Fitting a nanobody to a Trm112p-domain protein

How does a binder hold a surface where acidic side chains sit among greasy ones, spread over strands, loops and helices? Covering hydrocarbon is favorable, but taking water from a polar group is costly unless a new partner replaces it. That is the problem posed by this site on a Trm112p-domain-containing protein from Rhizophagus. All structures and binding changes here are computational predictions, not observations.

The target: MRLVTHNMLQCHVKGCNSNNFPLQLSDVEIEIQETDFNPKFLRNMLSKLEWNALVKTALEINITTLPNVLPNDLDEEFLKMLHRVLLETHIKQGQMICPNCNHTYPIKDGIPNMLLSETET

The starting nanobody: QLQLVESGGGLVQAGGSLRLSCTASGFNYIMGWFRQGPGKEREFVASINENGNVTYYADSVKGRFTISRDNAKNTLYLQMNSLKSEDTAVYYCAAAKDIFPLILGRNVYWGKGTRVTVSS

Modelled complex:
Amino acid sequence: MRLVTHNMLQCHVKGCNSNNFPLQLSDVEIEIQETDFNPKFLRNMLSKLEWNALVKTALEINITTLPNVLPNDLDEEFLKMLHRVLLETHIKQGQMICPNCNHTYPIKDGIPNMLLSETET
Amino acid sequence: QLQLVESGGGLVQAGGSLRLSCTASGFNYIMGWFRQGPGKEREFVASINENGNVTYYADSVKGRFTISRDNAKNTLYLQMNSLKSEDTAVYYCAAAKDIFPLILGRNVYWGKGTRVTVSS
Repeated sequence: MRLVTHNMLQCHVKGCNSNNFPLQLSDVEIEIQETDFNPKFLRNMLSKLEWNALVKTALEINITTLPNVLPNDLDEEFLKMLHRVLLETHIKQGQMICPNCNHTYPIKDGIPNMLLSETET
Repeated sequence: QLQLVESGGGLVQAGGSLRLSCTASGFNYIMGWFRQGPGKEREFVASINENGNVTYYADSVKGRFTISRDNAKNTLYLQMNSLKSEDTAVYYCAAAKDIFPLILGRNVYWGKGTRVTVSS
């Protein structure tokens, strides 16, 4: 699971309606997988990102290069760093924990299991 | 400033196991292992963050090697199982403050290495 995918995931347990994003990473194995840099695609994606959640998640995995506030001037150096963080950084194994209800979503072979039982929906 | 001392290297038969250790003079770092085989460049093996809850493994060692750390003893470990002749290398302990410098082997504190030889 790429960090851009994690930025889209929210707890969906029945009755969990606040403080349920971002999901906290726990006991994770990460992997860096290179992919082609596309600055136009990144610029278009920025408006869809939850930036503060991305910075928080990045710190959980020891990525300290993201500014707390998204800069107005998006030079190529910034976009290359963002590309590496969002698109090349993968969570392969581990779990995500809802900060509100403590529900655990496992990650296996890079696939987050977001399925819930009938009592949890 | 930061001193890293590896131990536990040796000669082992293919299919065998070996555990490497690295003691550090300070331990508030992301820690990792690199290796350098004969005639090859130094390559990343595995890393573990300060509190031990984030790990990263090179594809060539996944499922065979386990990185761990004991912060009370300032000691990093590499458990190597199902060893192959291709795992023959000098293994280096490494430390950095951020994950990308560590993985890239840039601005990293290095140990002096411990030799592992895997015989067939």

Numbering runs sequentially along each chain, not by an antibody scheme. Every swap is in the binder, made on the best design so far.

We begin with E50A and T55R. E50 hydrogen-bonds to target N62, while T55 pairs backbones with target V28 and I30. Should we expect these swaps to leave binding intact, or change it? Change it, for the better, the prediction says, so both stay. A50 has no lasting contact. R55 keeps the pairing, lies against target E29 and forms a salt bridge with D27. Shedding an acid and adding a base may both suit this acidic surface.

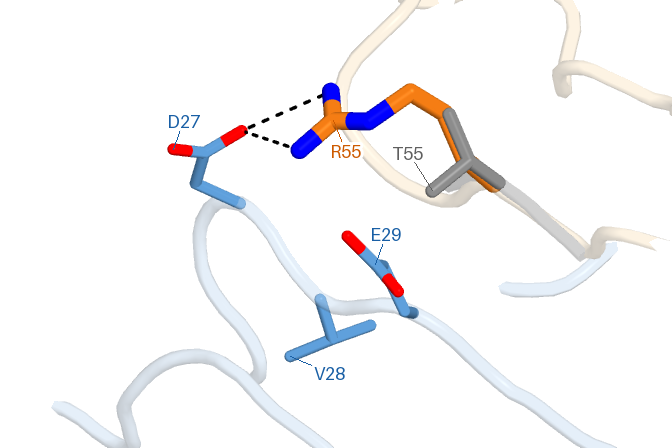
T55R near target D27, V28 and E29, with the old side chain gray, the new orange and target residues blue. In every panel, a dashed line is a polar contact in that particular model; some don't hold up in repeat predictions, and the text doesn't count them.

Next come Y56P, F100I and I103P. Y56 rests on target I30 and I32, F100 on target I63, R84 and V85, and I103 on target I32. Do these swaps damage the interface? Yes, predicted binding suffers badly, and no reliable pose emerges. Proline may distort the backbone, and losing aromatic rings could leave greasy surface uncovered.

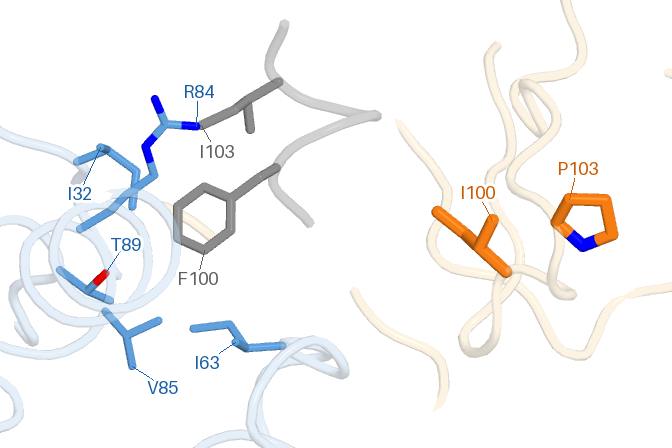
F100I and I103P, overlaid on the earlier pose, near target I32, I63, R84 and V85.

Take I30T, R55H and D98Y. Binder I30 touches target N62, R55 bridges to target D27, and D98 hydrogen-bonds to target T64. Is this variant a stronger or weaker binder? Much weaker, as modelled, with its placement uncertain. Histidine is mostly uncharged and tyrosine far bulkier than aspartate, so both polar links may be lost.

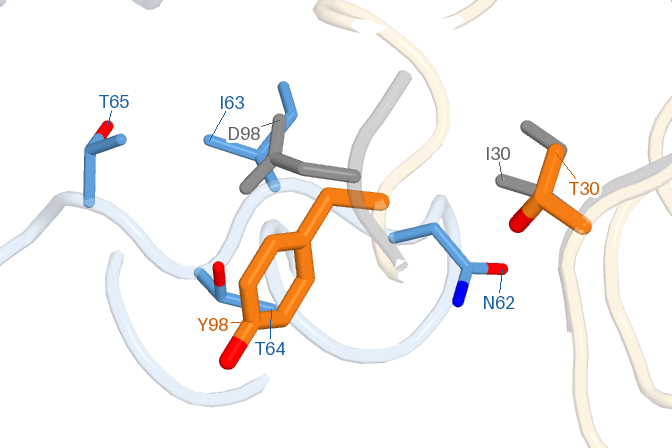
D98Y and I30T, overlaid on the earlier pose, near target N62 through T65.

Binder I99 bonds to the backbone of target N62 and nestles against I63, while I103 meets target I32. What do I99R and I103F do to affinity? They lower predicted affinity sharply. Without a trustworthy pose, we can only suspect that a charge and a broad ring fit poorly where isoleucines sat.

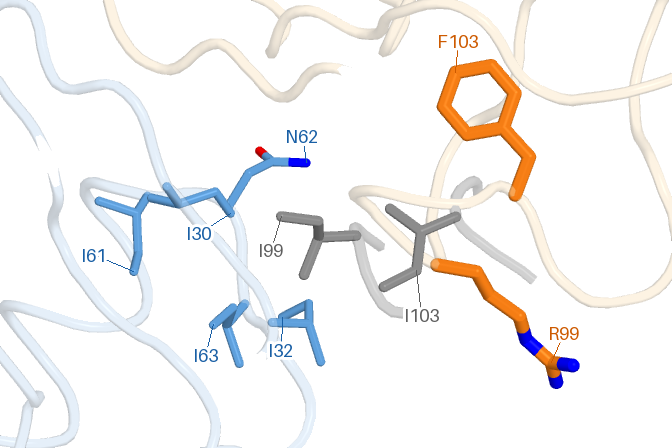
I99R and I103F near target I32, N62 and I63.

Now consider R55S, I99Y and F100L, which replace the partner of target D27 and both side chains resting on target I63. Does binding go up, down or stay flat? Far down, by the prediction, with no dependable pose. Serine cannot form the salt bridge, and the other swaps may spoil the hydrophobic fit.

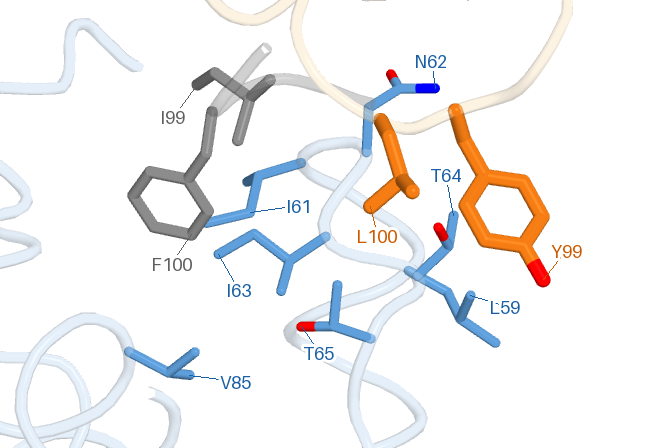
I99Y and F100L, overlaid on the earlier pose, near target N62, I63 and V85.

This round brings I30L, V54F and D98T. The old residues touch, respectively, target N62, target V28 and I61, and target T64. Should we expect binding to hold or change? Expect a large change for the worse, with no settled pose. Phenylalanine may crowd valine's space, and threonine may not reproduce aspartate's hydrogen bonding.

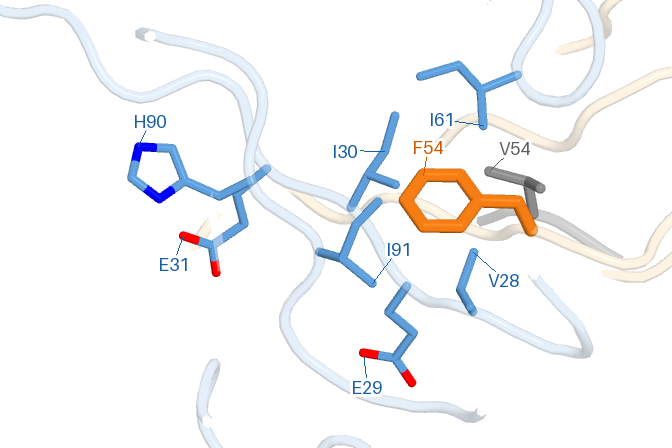
V54F, overlaid on the earlier pose, near target V28, I30 and I61.

I30V, D98R and I103D alter the partners of target N62, T64 and I32, in that order. Is the interface harmed? Yes, computed binding suffers greatly, and the binder cannot be placed reliably. Reversing the charge at 98 and setting an acid against hydrocarbon are both plausible costs.

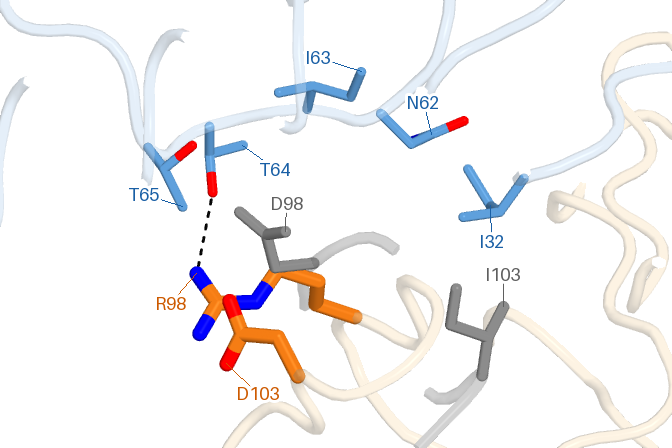
D98R and I103D near target I32, N62 and T64.

Still working from the first round's design, try I30L, R55K and F100Y. Binder I30 meets target N62, R55 pairs with target D27, and F100 covers target I63, R84 and V85. Stronger or weaker than the best design so far? Stronger in the prediction, so all three carry forward. L30 still touches target N62, and K55 keeps the backbone pairing without the salt bridge. Y100 adds contact with target I32 and hydrogen bonds to target T89 and the R84 backbone, which may offset that loss.

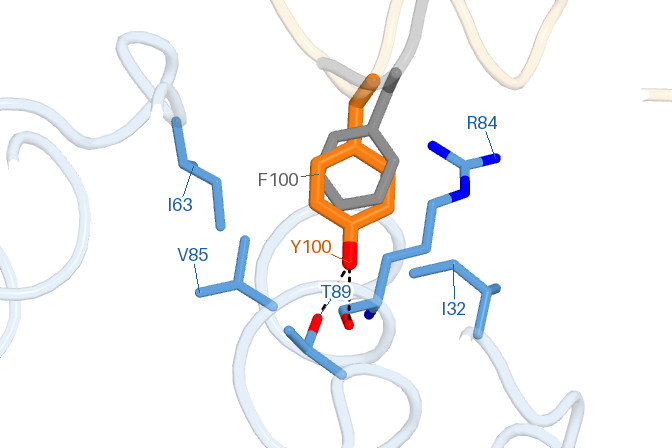
F100Y near target I32, I63, R84, V85 and T89.

What do D98P, Y100F and L102M do to affinity? D98 bonds to the side chain and backbone of target T64, Y100 bonds to target R84 and T89, and L102 has no regular partner. Predicted affinity falls steeply, leaving the pose unresolved. Proline cannot make aspartate's bonds and may bend the loop, though tyrosine's hydroxyl disappears too.

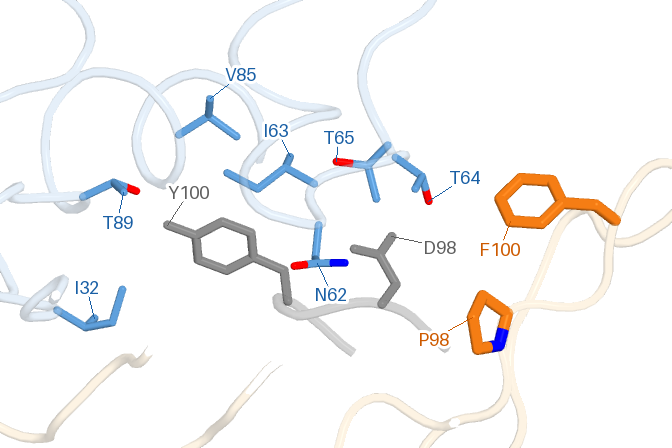
Y100F and D98P, overlaid on the earlier pose, near target I63, T64 and T89.

Consider N49S, K55R and Y100F. N49 hydrogen-bonds to target N62, K55 lies along target E29, and Y100 reaches target R84 and T89. Up, down or flat? Far up, as computed, and this becomes the best design so far. S49 only grazes target E60 and N62, R55 regains target D27, and F100 rests on target I32, I63 and R84.

Nearby, A50's backbone now bonds to target N62, V54 meets target I30, and Y56 meets target E31, while Y56 and Y57 lose hydrogen bonds to the target's backbone. Perhaps the smaller serine lets the binder settle differently, but no swap is tested alone. Tyrosine's hydroxyl at 100 is evidently dispensable here.

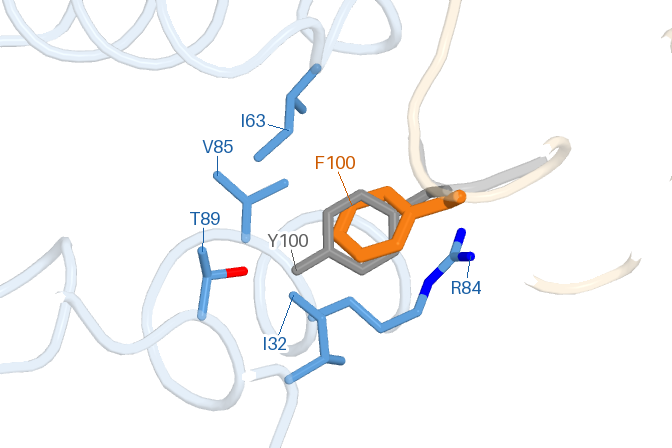
Y100F near target I32, I63, R84, V85 and T89.

R55 again bridges to target D27, and I103 just brushes target I32. Would R55N and I103F leave binding intact? No, modelled binding becomes much worse, with no convincing pose. Asparagine gives up the charge, and even a light contact may leave too little room for a ring.

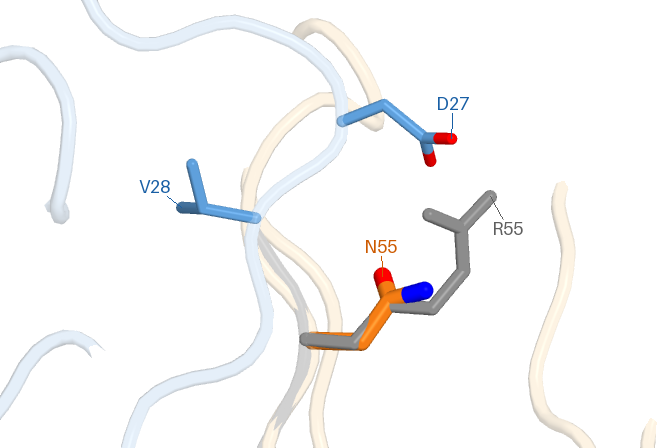
R55N, overlaid on the earlier pose, near target D27 and V28.

N53 pairs backbones with target D27 and V28, while D98 holds target T64. Do N53Q and D98Y damage the interface? Yes, severely in the prediction, and the pose is uncertain. Glutamine could in principle keep backbone bonds, so suspicion leans toward D98Y, without proof.

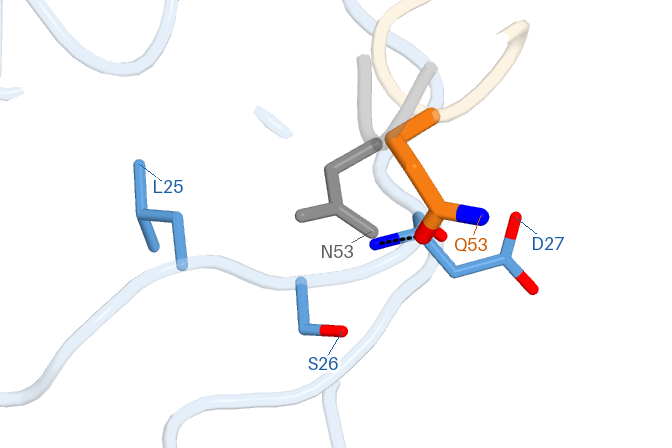
N53Q near target L25, S26 and D27.

Now take R55Y, Y56W and K97N. R55 engages target D27, Y56 spans target I30 through I32, and K97 skims target N62 and T64. Is this a stronger or weaker binder? Far weaker, the model says, offering no secure placement. Neighboring bulky rings may crowd the strand pairing just as the salt bridge is removed.

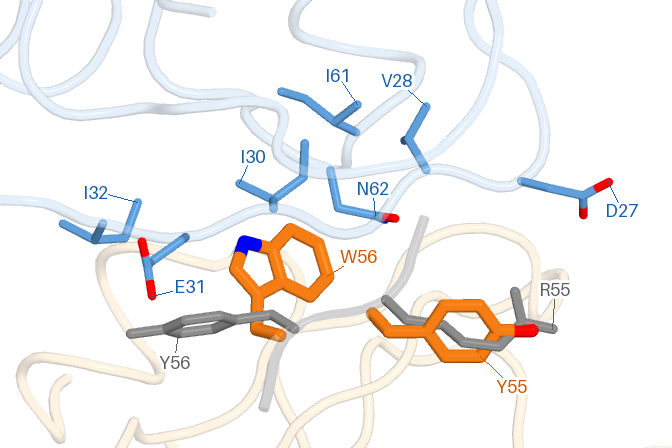
R55Y and Y56W near target D27, V28, I30 and I32.

What happens to affinity with L30I, K97R and L104S? L30 touches target N62, K97 lightly meets target N62 and T64, and L104 makes no consistent contact. Predicted affinity rises, and all three swaps stay. The new residues make essentially the same contacts as the old, so contacts do not explain the gain.

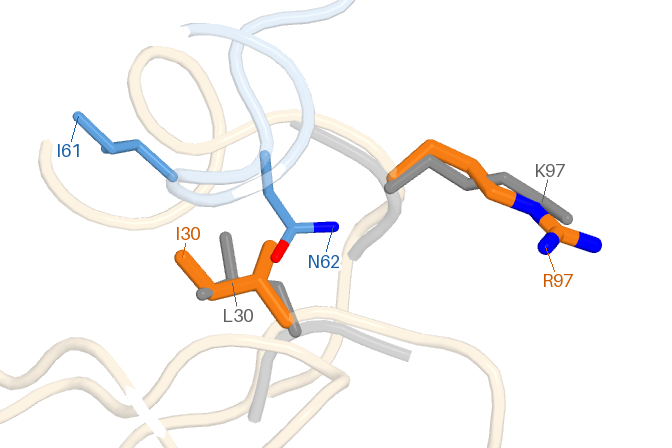
L30I and K97R near target I61 and N62.

R97 grazes target N62 and T64, and F100 sits against target I63 and R84. Up, down or flat after R97K and F100S? Far down in the prediction, so neither stays. The binder shifts: K97 has no stable partner, and S100 only brushes target N62 and T65. R55 gains a salt bridge to target E29, but A50, V54 and Y56 lose their respective contacts with target N62, I30 and E31. Since earlier leading designs carry K97, the missing ring is the likelier cause.

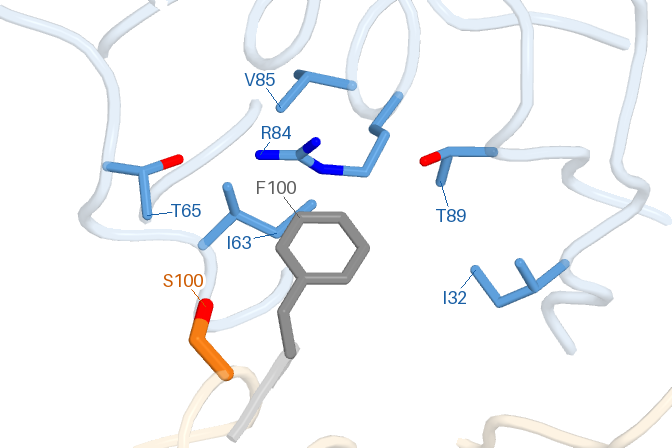
F100S near target I63, T65, R84 and V85.

The best design overall is thus the one completed by L30I, K97R and L104S. It differs from the start by N49S, E50A, T55R, K97R and L104S, has a confidently modelled interface, and is predicted to bind far better.

Its sequence: QLQLVESGGGLVQAGGSLRLSCTASGFNYIMGWFRQGPGKEREFVASISANGNVRYYADSVKGRFTISRDNAKNTLYLQMNSLKSEDTAVYYCAAARDIFPLISGRNVYWGKGTRVTVSS

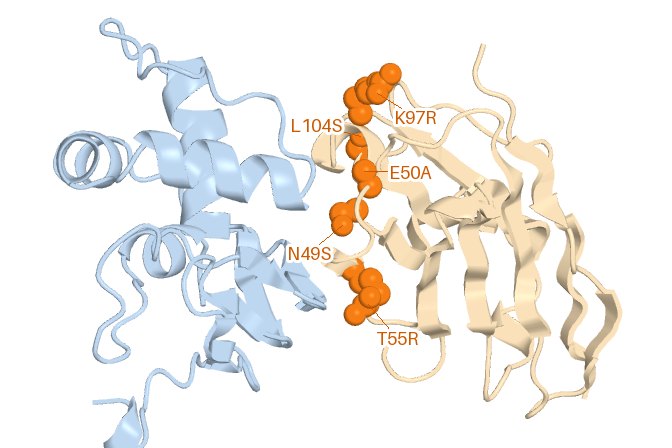
The final complex, target pale blue and binder pale orange, with side chains that differ from the start as orange spheres.

So what does this target want? The predictions favor a binder strand whose N53 and R55 pair backbones with target D27, V28 and I30. Along it, they favor compact V54 against target V28, I30 and I61, a positive side chain at 55, with arginine reaching target D27, and Y56 over target I30 through I32. Binder K62 adds a salt bridge to target E31, and small residues at 49 and 50 appear to suit the approach to target N62.

In the binder's long loop, they favor aspartate at 98 to hydrogen-bond with target T64, isoleucine at 99 against target N62 and I63, phenylalanine or tyrosine at 100 over target I63 and R84, and isoleucine at 103 beside target I32. They disfavor variants that replace D98, remove the charge at 55 or the ring at 100, enlarge 54 or 56, put rings or charges at 99 or 103, or bring proline into the interface. Because the swaps come in groups, each warning is an inference about its position, firmest where the pattern repeats.